# Designing a minibinder for a GIN domain-containing protein

The binder covers a patch of β-strands and adjoining loops near the N-terminus of its target, a GIN domain-containing protein from Bacteroidales. Two strands of the 70-residue binder pair with target strands through backbone hydrogen bonds.

Target: MLISNSRYVTNKTLKDVSSSGSGDFTVNGNLNASDGFSVRSSGSSDFRCGVIKADSKDVTVSTSGSGDIELAGVEAYVFMVHISGSADVDCGTAKTKICSIDIKGSGDVKICGSTESVNFSIAGSGDIDAGDFKAESGKASVAGSGDIRCHVERLSDRVRGSGDIHNKY

Starting binder: MELPITITGGIEHRVTFPDPVEYDADEDLVLIRLTPSDSEPVVIREGGRLRLVSVERDDDGNTTLTFRPR

A model of the two together, with the target as the first chain:
Amino acid sequence: MLISNSRYVTNKTLKDVSSSGSGDFTVNGNLNASDGFSVRSSGSSDFRCGVIKADSKDVTVSTSGSGDIELAGVEAYVFMVHISGSADVDCGTAKTKICSIDIKGSGDVKICGSTESVNFSIAGSGDIDAGDFKAESGKASVAGSGDIRCHVERLSDRVRGSGDIHNKY
Amino acid sequence: MELPITITGGIEHRVTFPDPVEYDADEDLVLIRLTPSDSEPVVIREGGRLRLVSVERDDDGNTTLTFRPR
């Protein structure tokens, strides 16, 4: 027995969030992002969310400034993190096929879980804590004083400056 | 049944949904439903310090709500 009383579209939720200034944006639950999801924080705006479930779609997290991003987890095909500034991003537990983390500045990223392929890039003094984030292959690059802790089977790495890359594989 | 979103402070918050949305807004609450049969509506609380200043659709059919200070 079915009850129908309206036109039907896909059961999709939030696709994009952009915040500026010094506010907070909190999603109090898990996000079903069947069309992908991206968030951009600038200034000191914080973003918090449960698990972002994008399945075979992409998730992008960007922060330019000092606002922090905190996720309980990410399930996506491609997961990208961009930091330009001093913000911290905690990705929680991620399950992806491709993951790319790019830090320009002094912000930090923490991530757990697994992916097939990863790219870590730091320009500055920020750190990546990915020792509990297992990847089959990847690249890691540090220009400056930042550190990367990772767990990559086949890693190509490069350091220019005082930083360090520690691969626990 | 709902995805609670809390927004406080800031200068601008832009929130984009796929497809057209129906919404009901007052001083501190915006209820958003993706029409027609949205099984998980979104509830946005902005605490009275922000107001919904625009609702726009783009050429791809996405709907963006913009919140700014009062």

All structures and effects here come from computer predictions, not measurements. Each round mutates the parent, the best binder so far.

## Round 1

Do T6E and I11T make the binder bind better?

Prediction: No, binding stays about the same. Both positions keep their backbone hydrogen bonds, to target Thr26 and Ser20. The pose shifts, and a hydrogen bond to target Asn28 and packing on Gly21 disappear at little apparent cost.

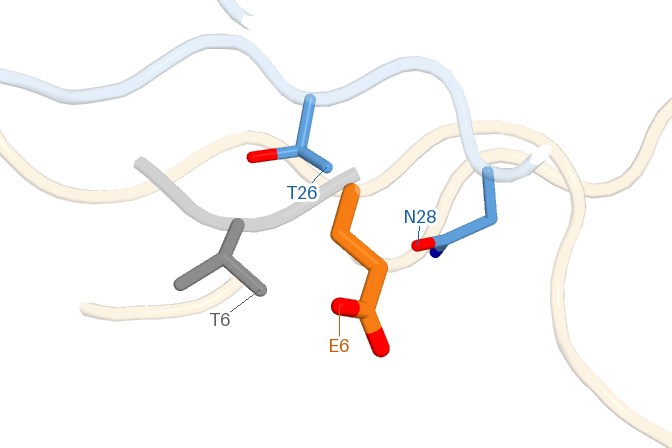
T6E beside target Thr26 and Asn28, with the old side chain gray, the new one orange and target residues blue. The close-ups each come from a single predicted structure, whose polar contacts are dashed; a bond that most other predictions lack is treated as absent in the text.

## Round 2

Does the H13S, N62E variant gain or lose affinity?

Prediction: It loses a great deal, and no reliable pose emerges. The parent's His13 hydrogen-bonds to target Ser19 and rests against Ser19 and Gly23, a space serine may be too small to fill. Binder Asn62 only grazes target Lys15.

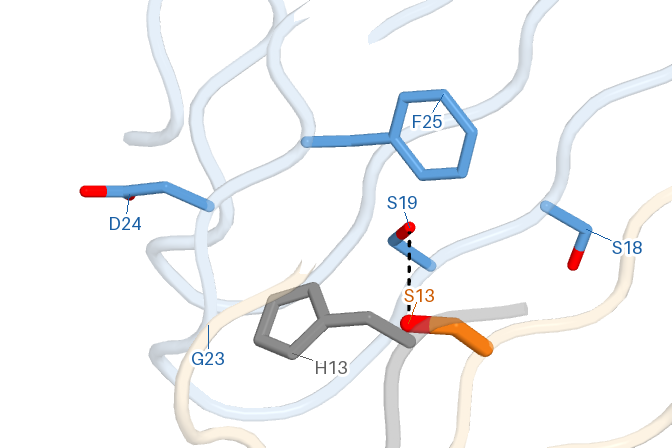
H13S with target Ser19, Gly23 and Phe25.

## Round 3

Should we expect T6E, V15I and L34F to change binding?

Prediction: No, they leave it intact. Binder Ile15 packs against target Leu14 and Phe25 as valine does, suggesting room for an extra methyl group. Position 34 trades target Lys12 for Thr13, and Glu6 again gives up the Asn28 bond.

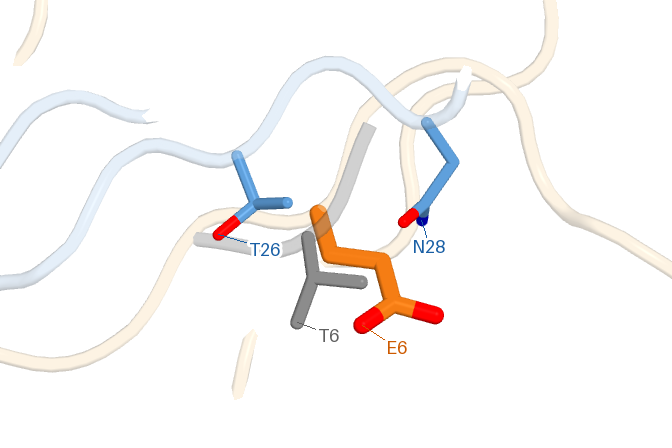
T6E with target Thr26 and Asn28.

## Round 4

Are I5Q, F17M and P36I bad news for binding?

Prediction: Yes, binding suffers badly, and the binder cannot be placed with confidence. The parent's Ile5 sits against target Leu14, Phe25 and Val27, Phe17 meets Leu14, and Pro36 just brushes Tyr8. Polar glutamine in that hydrophobic cluster is a plausible cause, though not isolated.

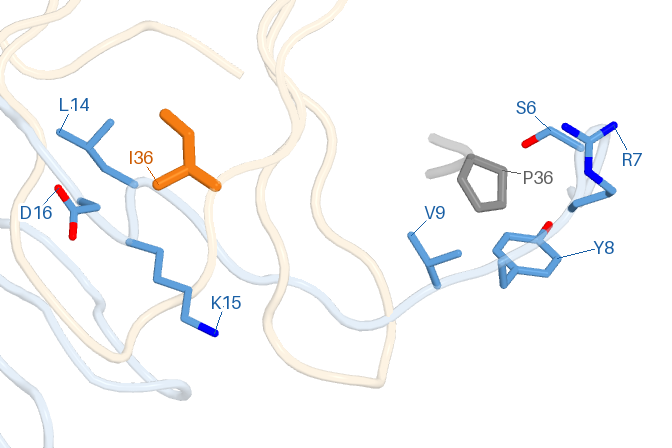
P36I, overlaid on the parent's pose, near target Tyr8 and Val9.

## Round 5

Is it fair to call the E12G, V15I, F17L variant a better binder?

Prediction: No, it binds far worse, with no dependable pose. V15I is tolerated in round 3, so suspicion falls on the others. Flexible glycine may loosen the strand where binder Glu12 pairs with target Ser20, and leucine may cover target Leu14 less well than phenylalanine.

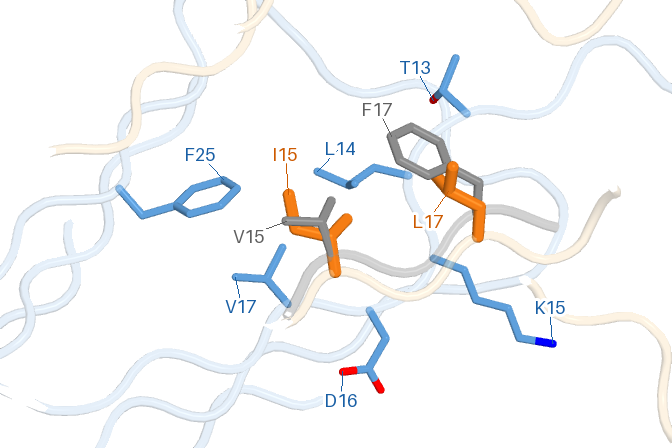
V15I and F17L, overlaid on the parent's pose, with target Leu14 and Phe25.

## Round 6

Does I11P improve binding?

Prediction: No, it binds worse. Proline still touches target Gly21, but the backbone hydrogen bond to Ser20 is gone, probably because proline has no amide hydrogen to donate. A new backbone bond from binder Gly10 to target Ser22 does not appear to compensate.

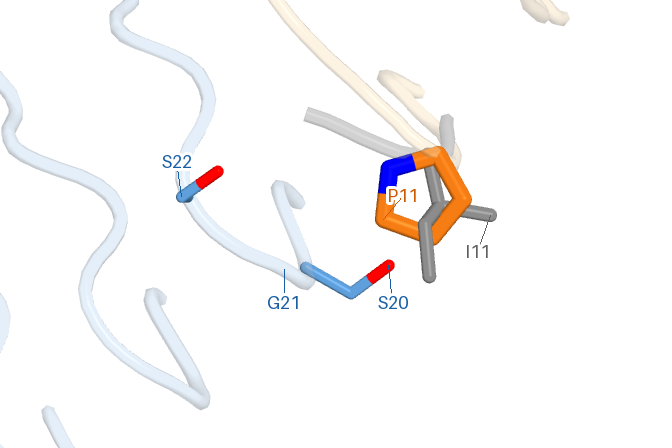
I11P with target Ser20, Gly21 and Ser22.

## Round 7

Does L34F alone raise or lower affinity?

Prediction: Neither; affinity is essentially conserved. Leucine packs against target Lys12, whereas phenylalanine hardly reaches it. Binder Asp19 gains a salt bridge to that lysine, perhaps offsetting the loss.

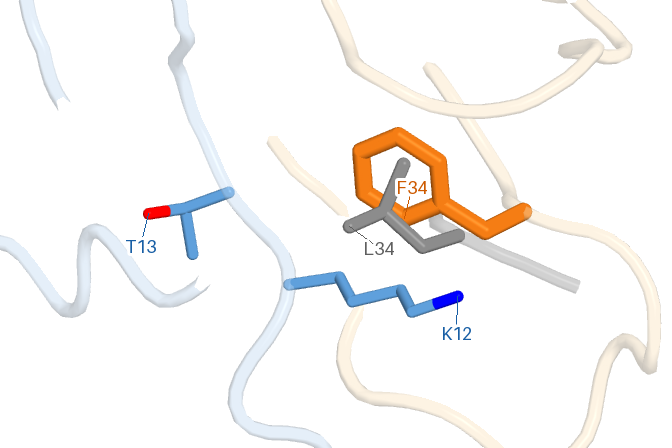
L34F with target Lys12 and Thr13.

## Round 8

Will I7Q and E40Q leave binding intact or change it?

Prediction: They change it, much for the worse, leaving the pose uncertain. The parent's Ile7 packs against target Phe25, while Glu40 only skims Asn11. Losing a hydrophobic partner for the aromatic ring is the likelier explanation, but the mutations are not separated.

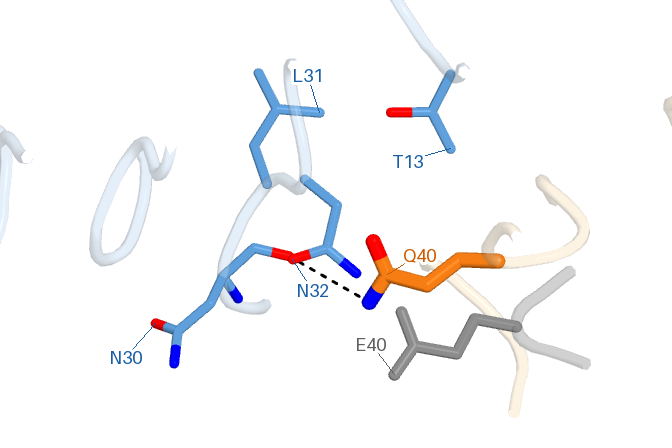
E40Q with target Thr13, Asn30, Leu31 and Asn32.

## Round 9

Do I5E and L34V spell trouble?

Prediction: Yes, binding falls sharply, and no convincing complex forms. Glutamate would put a charge among target Leu14, Phe25 and Val27, echoing the polar substitution in round 4. Shortening binder Leu34, which leans on target Lys12, may also contribute.

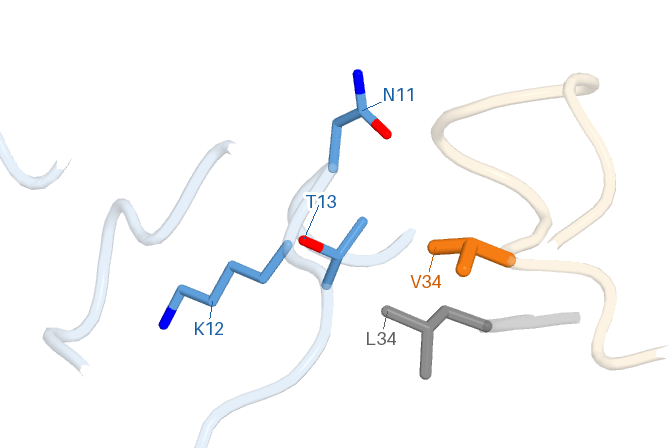
L34V, overlaid on the parent's pose, with target Asn11, Lys12 and Thr13.

## Round 10

Would a claim that L3V, T6Q and I7Y improve on the parent hold up?

Prediction: No, the variant binds much worse and lacks a trustworthy pose. All three alter the first strand, where binder Leu3 meets target Val27 and Gly29, Thr6 bonds to Thr26 and Asn28, and Ile7 meets Phe25. The smaller valine or bulkier tyrosine could spoil that fit.

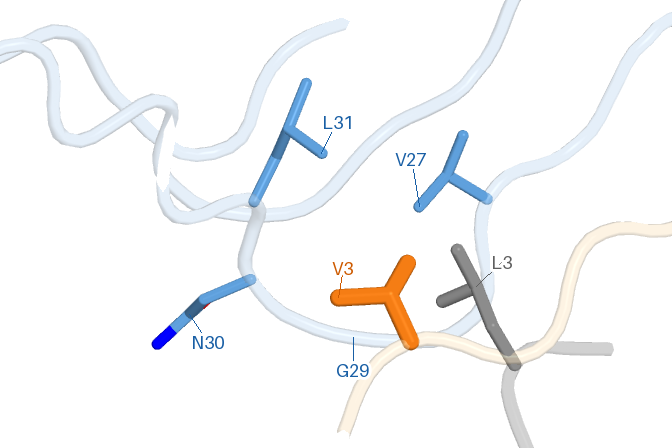
L3V with target Val27, Gly29 and Leu31.

## Round 11

Does N62E alone make the binder bind better?

Prediction: Yes, binding goes up. Where asparagine makes only glancing contact with target Lys15, the longer, negatively charged glutamate packs against it and forms a salt bridge. This also points to H13S as the problem in round 2. The variant becomes the parent.

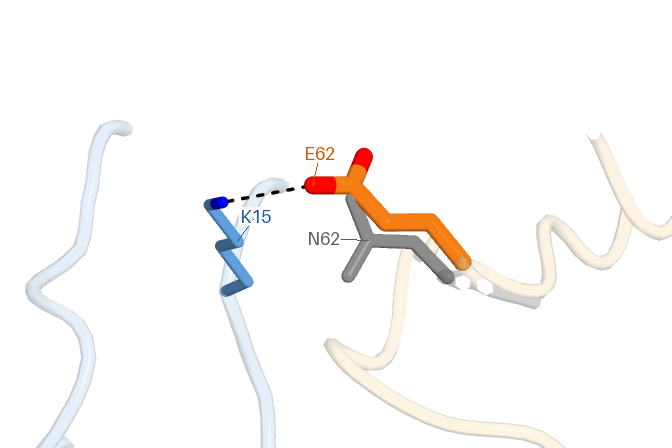
N62E with target Lys15.

## Round 12

Does I7F gain or lose affinity against the new parent?

Prediction: It loses affinity. Phenylalanine still packs against target Phe25, but the pose shifts, and binder Leu3 loses its packing on target Thr13, Val27 and Gly29. Despite new contacts elsewhere, the ring seems too bulky for this spot.

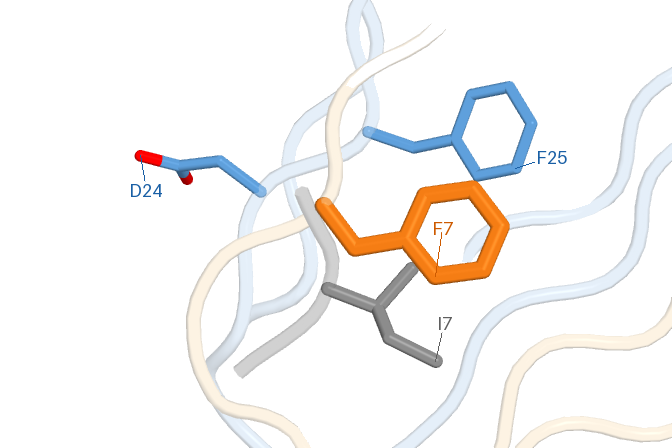
I7F with target Asp24 and Phe25.

## Round 13

Should we expect P4E and E46I to alter binding?

Prediction: Yes, for the better. Binder Glu4 keeps the backbone hydrogen bond to target Asn28 but loses proline's packing there, and position 46 has no lasting target contact before or after. The contacts do not explain the gain. Both mutations carry forward.

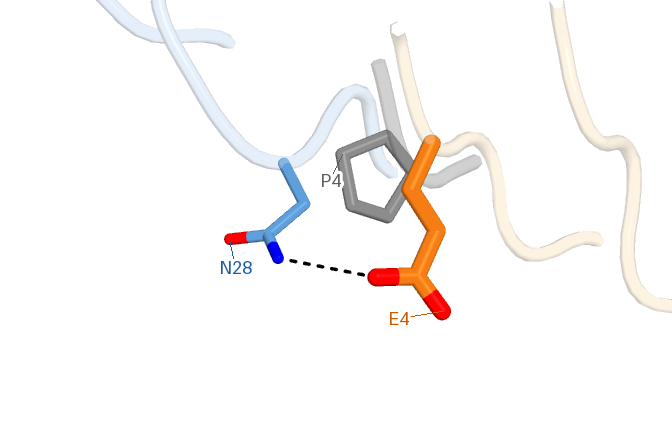
P4E with target Asn28.

## Round 14

Is D38S bad news?

Prediction: No, it is roughly neutral. Aspartate in this binder loop grazes target Val9, and serine grazes Tyr8 and Val9, so the charge seems to matter little. The parent stays.

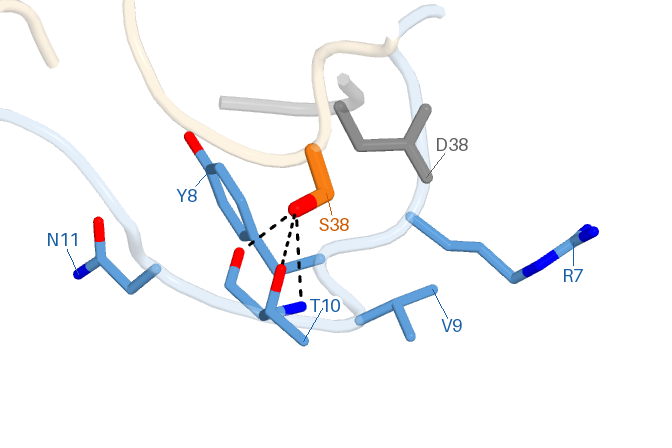
D38S with target Tyr8 and Val9.

## Round 15

Can the I32V, D38S, E62S variant be called a better binder?

Prediction: Yes, it binds better. Binder Ser62 gives up the salt bridge to target Lys15, but binder Asp60 takes it over, and Thr16 now packs against that lysine. Binder Leu34 gains contact with target Thr13, while Val32 and Ser38 make no persistent contact. No single mutation can take the credit, and all three carry forward.

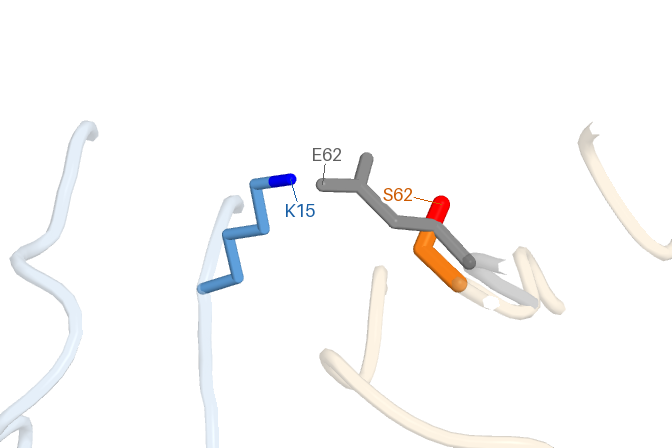
E62S with target Lys15.

## Round 16

Do G10L, V15M and P18W strengthen binding?

Prediction: No, it becomes far weaker, with no credible pose. The parent's Gly10 lies beside the target's Ser20 to Gly23 stretch, Val15 packs against Leu14 and Phe25, and Pro18 against Lys12 and Lys15. Each replacement is larger, so crowding is a reasonable guess.

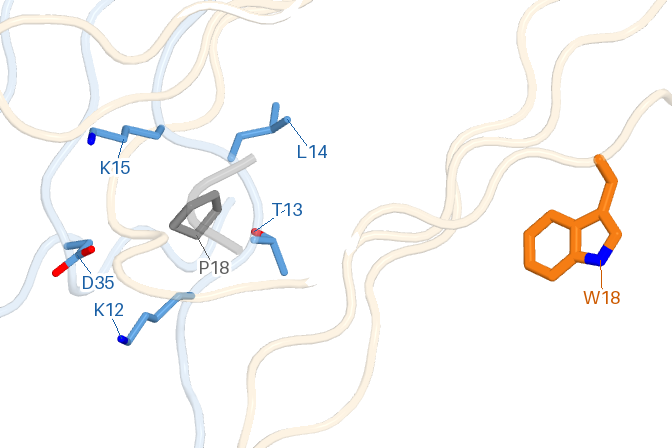
P18W, overlaid on the parent's pose, with target Lys12, Leu14 and Lys15.

## What does this target want from a binder?

The best design comes from round 15 and differs from the start by P4E, I32V, D38S, E46I and N62S. It is predicted to bind far better, with a confidently modelled interface.

Final binder: MELEITITGGIEHRVTFPDPVEYDADEDLVLVRLTPSSSEPVVIRIGGRLRLVSVERDDDGSTTLTFRPR

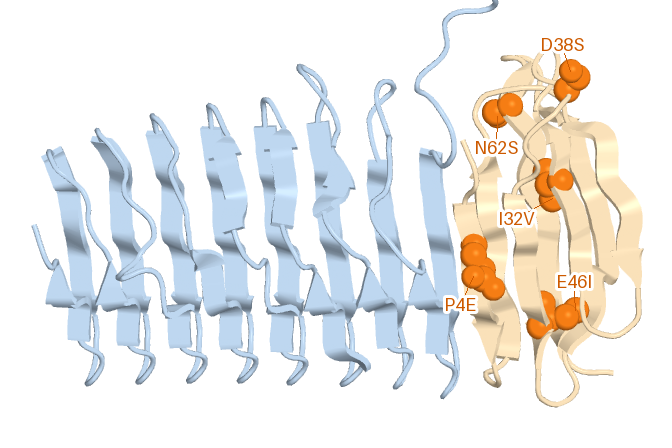
The final complex, with the target pale blue, the binder pale orange and side chains that differ from the start as orange spheres.

The predictions favor two well-paired strands. Binder positions 4, 6 and 8 bond through their backbones to target Asn28, Thr26 and Asp24, while 11, 12, 14 and 16 follow the target from Ser20 to Lys15. Side chains can vary at 4, 6 and 11, but proline at 11 is best avoided.

They also favor a snug hydrophobic cluster over target Leu14 and Phe25: isoleucine at binder positions 5 and 7, valine or isoleucine at 15, and phenylalanine at 17. Binder His13 appears worth keeping against target Ser19 and Gly23, as does an acidic partner for target Lys15, at binder position 60 or 62.

The predictions disfavor an aromatic ring at 7. Polar residues at 5 or 7, glycine at 12 and bulky residues at 10 or 18 also look risky, though that evidence comes only from combined mutations.